Mutating a nanobody against omega-amidase

The target is omega-amidase from Pleocyemata, possibly a single domain of it: MASKLRLALIQMSVGDNKAKNIARAVQLIREAAGGGAQLVALPECFNSPYGTNYFHQYAETIPGESTEALSTVAKKFGLYIVGGSIPERDEDKVYNTCTVWGPQGDMIAKYRKYSLHRATIPNSSHTTLTEYLHSSIYVAVVRS

The starting nanobody, numbered sequentially along its chain: EVQLVESGGGLVQAGGSLRLSCVASGINISGDYLAWYRQPPGNERDWVATIFDRLTFYADSVKGRFTVSRDNAKNTLYLQMNSLEPEDTATYYCWDDQHSIWGQGTLVTVSS

A model of the two together, with the target as the first chain:
């Protein structure tokens, strides 16, 4: 049986208010689900501005506010969600962390791309970059 | 006809409380993505709070003081505002994302 998978790739503006960014992501995921998406992908650092001067301010534990929101909407709509990435705090370190969520709201994968206490992405684009999303699943953009 | 109508605004002293209501008619808001916004005098409309499913989100400036909720039986969205500050003075609007509709607003004035 050949399955067709409806994908949504979310593009969103990210402001300086974390709760507002998360609420916006929830809004866009709901719209994607209404359009028939079965898998939704969020951008890198969807909950916070990108840059080392922001990462410690915006970092959260996993589970935390952002990831609990993703779990909730994945379960509500029976979706797979590739959660882009967020700054994750673990003790005194901050990571750029991707989570993947299944249709029961379970976290089915977690991957730390690198420690964000180093330079910005242009300055930290070296051998520590990660392949957590080997396949490009992004075949459609729901909206910007 | 479809509309959202806010009420419960008024003049209150700093430290006081108000409860805003947003009553929907012509649509059912159960399960909708609902939000409160506010427009301070001479400023743009700012996001205040969102409710969707069991999720609630609050602007940093109101977190811990404001609570968003809904009563599906009354088809009504609420905003409980405690520990009000003069900076909370604004016209408050409700928004239903599923139906893309705004209410007409209710004015809250917080005196010092």
């Amino acid at each position: 049986m050949a399955s067709k998978l409806r994908l949504a790739l979310i593009q969103m503006s990210v402001g300086d208010n974390k709760a507002k960014n998360i609420a916006r992501a929830v809004q866009l995921i709901r719209e994607a689900a209404g359009g028939g998406a079965q898998l939704v992908a969020l951008p890198e650092c969807f909950n916070s501005p990108y840059g080392t001067n922001y990462f410690h301010q915006y970092a959260e534990t996993i589970p935390g506010e952002s990831t609990e929101a993703l779990s909730t909407v994945a379960k509500k709509f029976g979706l797979y969600i590739v959660g882009g990435s967020i700054p994750e705090r673990d003790e005194d370190k901050v990571y750029n962390t991707c989570t993947v969520w299944g249709p029961q709201g379970d976290m089915i994968a977690k991957y730390r791309k690198y420690s964000l206490h180093r330079a910005t992405i242009p300055n930290s684009s070296h051998t520590t970059l990660t392949e957590y999303l080997h396949s490009s699943i992004y075949v459609a953009v729901v909206r910007s | 006809e479809v509309q959202l109508v806010e009420s419960g605004g008024g003049l209150v002293q700093a430290g006081g409380s108000l409860r805003l209501s947003c009553v929907a008619s012509g649509i059912n808001i159960s399960g909708d993505y609902l939000a409160w916004y506010r427009q301070p005098p001479g400023n743009e409309r700012d996001w205040v709070a969102t409710i969707f499913d069991r999720l609630t989100f609050y602007a940093d400036s109101v977190k811990g003081r404001f609570t968003v909720s809904r009563d599906n039986a009354k088809n009504t969205l609420y905003l409980q505002m405690n520990s009000l500050e003069p900076e909370d003075t604004a016209t408050y609007y409700c928004w239903d994302d599923q139906h893309s509709i705004w209410g007409q607003g209710t004015l809250v004035t917080v005196s010092s």

Every structure here, and every gain, loss or tie in binding, is computed rather than measured.

Q: How do arginine 54 to histidine and threonine 56 to lysine alter the nanobody's predicted interaction with the target?

A: They enhance it, and this candidate becomes the running best. In the binder's CDR2 loop, Arg54 rests against the target's Thr72 and hydrogen-bonds to it. His54 keeps the contact, though in this model not the bond. Position 56 has no lasting contact before or after, so the contacts do not explain the gain.

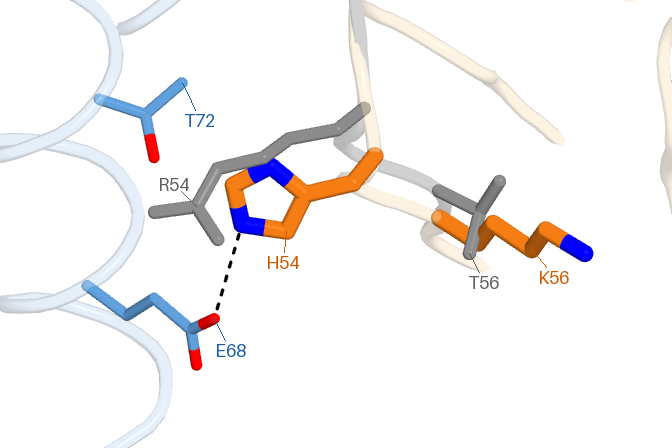
Arginine 54 to histidine and threonine 56 to lysine, with old side chains gray, new ones orange, and the target's Glu68 and Thr72 blue. Dashes in these pictures mark polar contacts in a single prediction; the text follows the consensus of the predictions, so the two can differ.

Q: Where do histidine 54 to glutamate and aspartate 97 to serine belong: stronger predicted binder, weaker, or no change?

A: Much weaker, and the model cannot place the candidate reliably. In the running best, Asp97 of the binder's CDR3 hydrogen-bonds to the target's Gln27 and forms a salt bridge with its Arg30. Serine has no charge to sustain that bridge. Glutamate also brings a negative charge to where His54 meets the target's Thr72, so either mutation could be responsible.

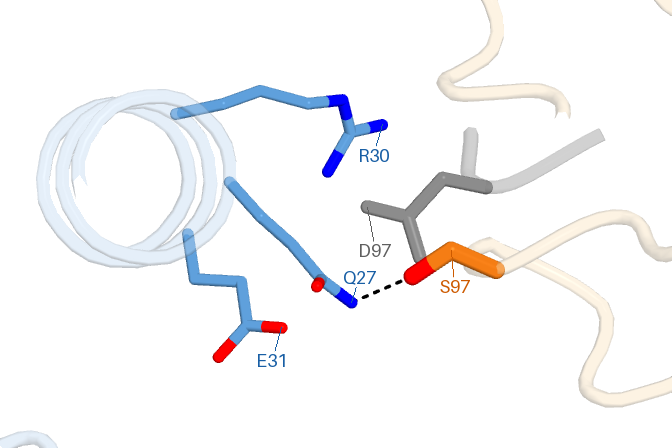
Aspartate 97 to serine, with the target's Gln27, Arg30 and Glu31.

Q: Briefly, what do tyrosine 33 to tryptophan and leucine 55 to histidine do to predicted binding?

A: They impair it severely, leaving no trustworthy arrangement. The binder's Tyr33, in CDR1, lies along a target helix at Ala23, Val26 and Gln27 and hydrogen-bonds to the backbone of Ala23. Tryptophan is bulkier and lacks tyrosine's hydroxyl. Histidine, meanwhile, puts a polar ring where Leu55 covers the target's Ala69 and Thr72. Both plausibly spoil a close fit.

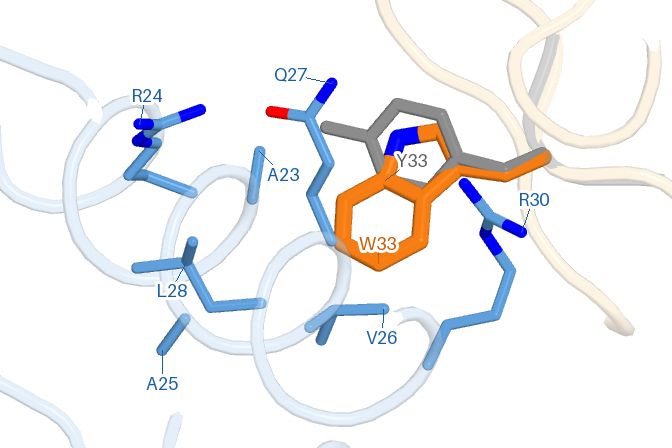
Tyrosine 33 to tryptophan, overlaid on the earlier pose, with target residues including Ala23, Val26 and Gln27.

Q: Is predicted binding preserved, improved or reduced after aspartate 53 to glutamate and glutamine 98 to asparagine?

A: Improved, and both mutations join the running best. The binder's Asp53 only grazes the target's Thr72, whereas Glu53 lies against Thr72 and Lys76 and forms a salt bridge with the lysine. In CDR3, Asn98 keeps the contact Gln98 has with the target's Arg30 and adds a hydrogen bond. An acid and an amide are natural partners for these basic residues, and either new interaction may contribute.

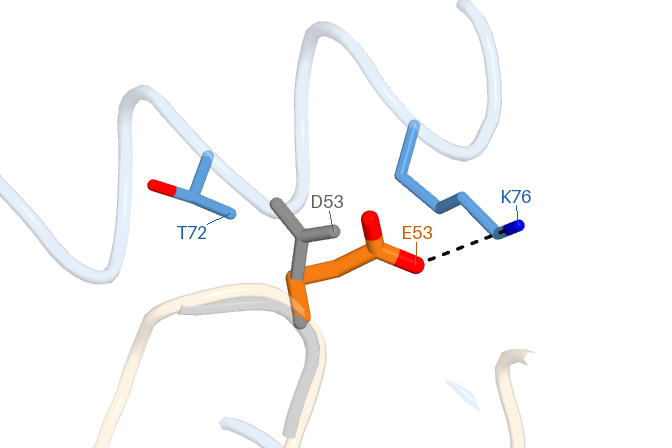
Aspartate 53 to glutamate, with the target's Thr72 and Lys76.

Q: Do leucine 55 to alanine and asparagine 98 to alanine make the modelled association less stable?

A: Yes, far less, and its geometry becomes uncertain. The binder's Leu55 spans the target's Glu68, Ala69 and Thr72, which a lone methyl group could hardly cover. Alanine at 98 also cannot offer the side-chain hydrogen bond to the target's Arg30. The candidate probably gives up both buried surface and a polar link.

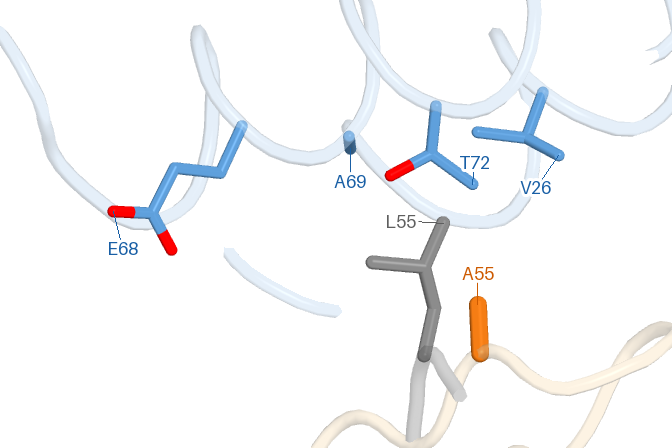
Leucine 55 to alanine, with the target's Val26, Glu68, Ala69 and Thr72.

Q: Up, down or flat: predicted binding after tyrosine 33 to phenylalanine and asparagine 98 to tryptophan?

A: Sharply down, with no dependable placement. Phenylalanine keeps the binder's ring at 33 but drops the hydroxyl, the likely donor to the backbone of the target's Ala23. Tryptophan replaces a small amide bonded to the target's Arg30 with a large ring. Two hydrogen bonds are at risk, and we cannot separate their effects.

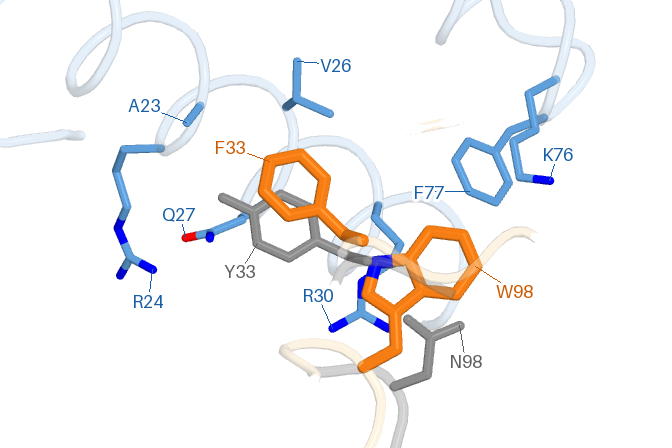
Tyrosine 33 to phenylalanine and asparagine 98 to tryptophan, with target residues including Ala23, Gln27 and Arg30.

Q: How do tyrosine 33 to histidine and phenylalanine 57 to tryptophan alter the computed interaction?

A: They diminish it greatly. The binder's His33 still touches the target's Val26 and Gln27 but loses the Ala23 hydrogen bond and the contact with Arg30. In CDR2, Trp57 keeps the contacts Phe57 makes with the target's Ala19, Ile22 and Ala23, and adds Val26. Elsewhere, the binder's His54 loses a hydrogen bond it has to the target's Thr72 in the running best, and Asp97 fits less closely against Arg30. The larger ring's extra contact apparently cannot offset these losses, and might even cause some.

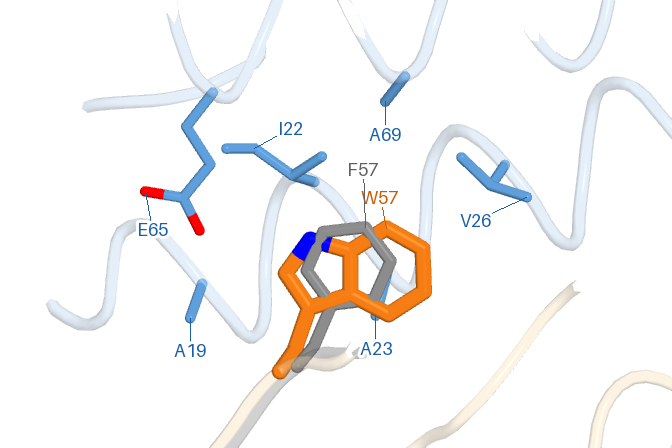
Phenylalanine 57 to tryptophan, with target residues including Ala19, Ile22, Ala23 and Val26.

Q: Stronger, weaker or unchanged: what is predicted for tyrosine 33 to phenylalanine with aspartate 97 to threonine?

A: A far weaker binder, whose position the model cannot settle. The binder again loses the hydroxyl facing the target's Ala23, this time along with the charge facing its Arg30. Threonine can hydrogen-bond but cannot form a salt bridge, so two polar anchors on one helix are probably compromised.

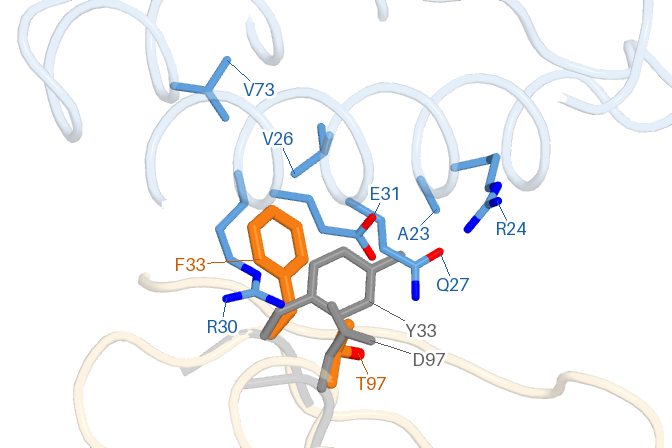
Tyrosine 33 to phenylalanine and aspartate 97 to threonine, overlaid on the earlier pose, with target residues including Ala23, Gln27 and Arg30.

Q: In short, how do phenylalanine 57 to serine and aspartate 97 to glutamate affect expected binding?

A: They impair it heavily, and no reliable complex emerges. Serine is too small and polar to replace the binder's ring over the target's nonpolar Ala19, Ile22 and Ala23. Glutamate keeps the charge at 97, but its extra length might misalign it with the target's Gln27 and Arg30 or bring it nearer the like-charged Glu31. The serine alone could also account for the drop.

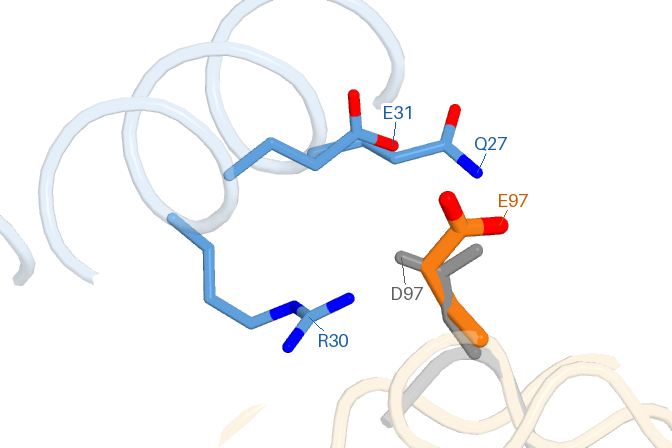
Aspartate 97 to glutamate, overlaid on the earlier pose, with the target's Gln27, Arg30 and Glu31.

Q: Following phenylalanine 57 to methionine and aspartate 97 to glycine, is modelled binding preserved, improved or reduced?

A: Greatly reduced, with the docking left in doubt. Methionine is hydrophobic but flexible, and may cover the target's Ala19, Ile22 and Ala23 less well than a flat ring. Glycine removes the binder's side chain facing the target's Gln27 and Arg30 altogether, so methionine gets no independent test.

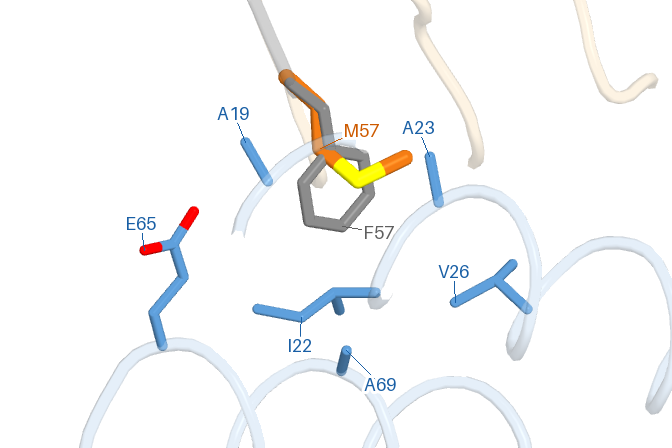
Phenylalanine 57 to methionine, overlaid on the earlier pose, with target residues including Ala19, Ile22 and Ala23.

Q: Do phenylalanine 52 to leucine and asparagine 98 to alanine destabilize the predicted association?

A: Yes, considerably. The binder's Phe52, in CDR2, bridges two helical stretches of the target, touching Val26 and Arg30 on one and Val73, Lys76 and Phe77 on the other. Leu52 retains only Lys76. The binder's Ala98 loses the hydrogen bond to Arg30 and merely brushes it, while its Thr50 slips off the target's Ala23. Leucine seems too small for this largely hydrophobic site, though the alanine may share the blame.

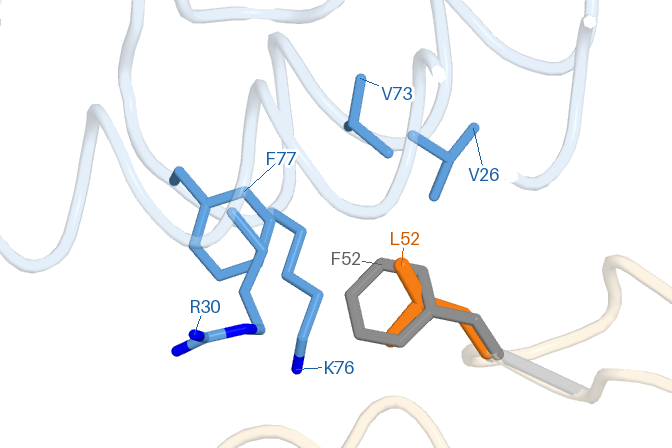
Phenylalanine 52 to leucine, with the target's Val26, Arg30, Val73, Lys76 and Phe77.

Q: Does predicted binding go up, go down or stay flat with asparagine 28 to serine and serine 100 to lysine?

A: Up, and both mutations enter the running best. The binder's position 28, in CDR1, has no persistent target contact either way. Nor does Ser100 in CDR3, but the long, positive Lys100 forms a salt bridge with the target's Glu31, despite nearing the like-charged Arg30. That bridge is the visible explanation, although the lysine is not tested alone.

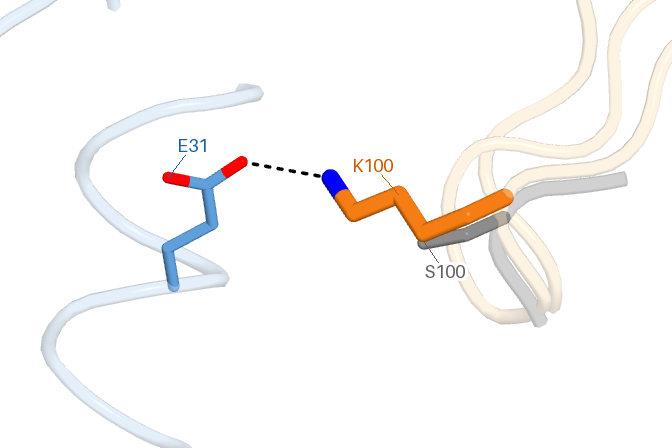
Serine 100 to lysine, with the target's Glu31.

Q: How do threonine 50 to leucine and aspartate 97 to asparagine change the modelled interaction?

A: They diminish it greatly, and the model finds no convincing fit. The binder's Thr50, in CDR2, sits against the target's Ala23, where a larger leucine may be crowded. Asparagine nearly matches the shape of Asp97 but lacks the charge for pairing with the target's Arg30. Either change could matter.

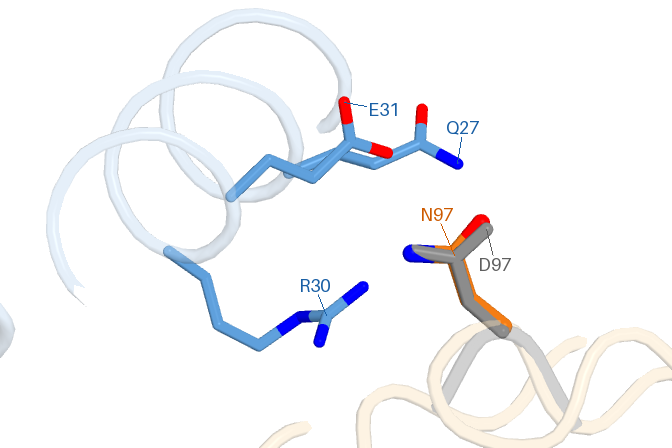
Aspartate 97 to asparagine, overlaid on the earlier pose, with the target's Gln27, Arg30 and Glu31.

Q: Do phenylalanine 52 to histidine and phenylalanine 57 to isoleucine give a stronger, weaker or unchanged predicted binder?

A: A much weaker one, with no credible placement. Histidine brings polarity to the binder's contact with the target's Val26, Val73 and Phe77. Isoleucine stays nonpolar but offers Ala19, Ile22 and Ala23 a branched chain instead of a flat face. Together they probably undermine the interface's hydrophobic center.

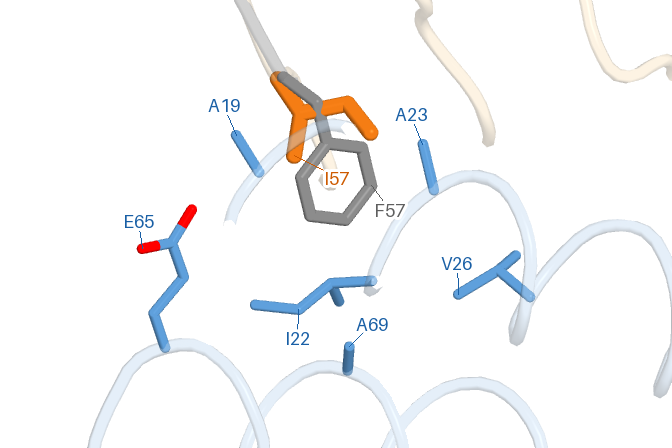
Phenylalanine 57 to isoleucine, overlaid on the earlier pose, with target residues including Ala19, Ile22 and Ala23.

Q: Briefly, what do glutamate 53 to aspartate and histidine 54 to arginine do to computed binding?

A: They have essentially no effect, and the running best stands. Both restore starting residues. The binder's Asp53 loses touch with the target's Thr72 but keeps the Lys76 salt bridge, and Arg54 hydrogen-bonds to Thr72 as His54 does. The binder's Phe52 gains contact with Lys76 and its Leu55 with Val26, while its Phe57 leaves Ala19. The pairs seem interchangeable here, which cautions against crediting Glu53 or His54 for the earlier gains.

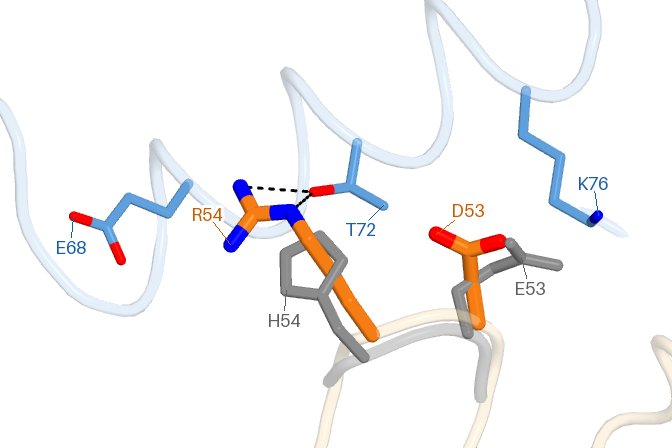
Glutamate 53 to aspartate and histidine 54 to arginine, with the target's Glu68, Thr72 and Lys76.

The best design overall carries Ser28, Glu53, His54, Lys56, Asn98 and Lys100. Its interface is confidently modelled, and it is predicted to bind far better than the starting nanobody.

Its sequence is: EVQLVESGGGLVQAGGSLRLSCVASGISISGDYLAWYRQPPGNERDWVATIFEHLKFYADSVKGRFTVSRDNAKNTLYLQMNSLEPEDTATYYCWDDNHKIWGQGTLVTVSS

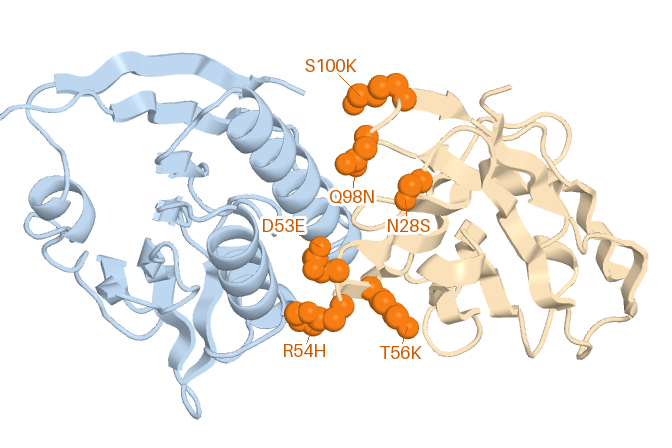
The whole final complex, with the target pale blue, the binder pale orange, and side chains that differ from the start as orange spheres.

What does this target want from a binder? The predictions favor a nonpolar center fitted to its helices: the binder's Phe52 against Val26, Val73 and Phe77, its Phe57 over Ala19, Ile22 and Ala23, and its Leu55 across Ala69 and Thr72. The binder's small Thr50 meets Ala23, and its framework Trp47, never varied, covers Ala19 and Lys20.

Around that center, they favor matched polar groups: the binder's Tyr33 for the Ala23 backbone, Asp97 for Gln27 and Arg30, Asn98 for Arg30, and Lys100 for Glu31. Either acid at binder position 53 can pair with Lys76, and histidine or arginine at 54 can bond to Thr72.

They disfavor replacing the binder's aromatic residues, shrinking Leu55 or making it polar, altering Asp97, and putting alanine or tryptophan at 98. Because mutations come in pairs, these warnings rest on recurring patterns rather than isolated effects. The predicted gains come from leaving the center intact and changing the polar residues around it.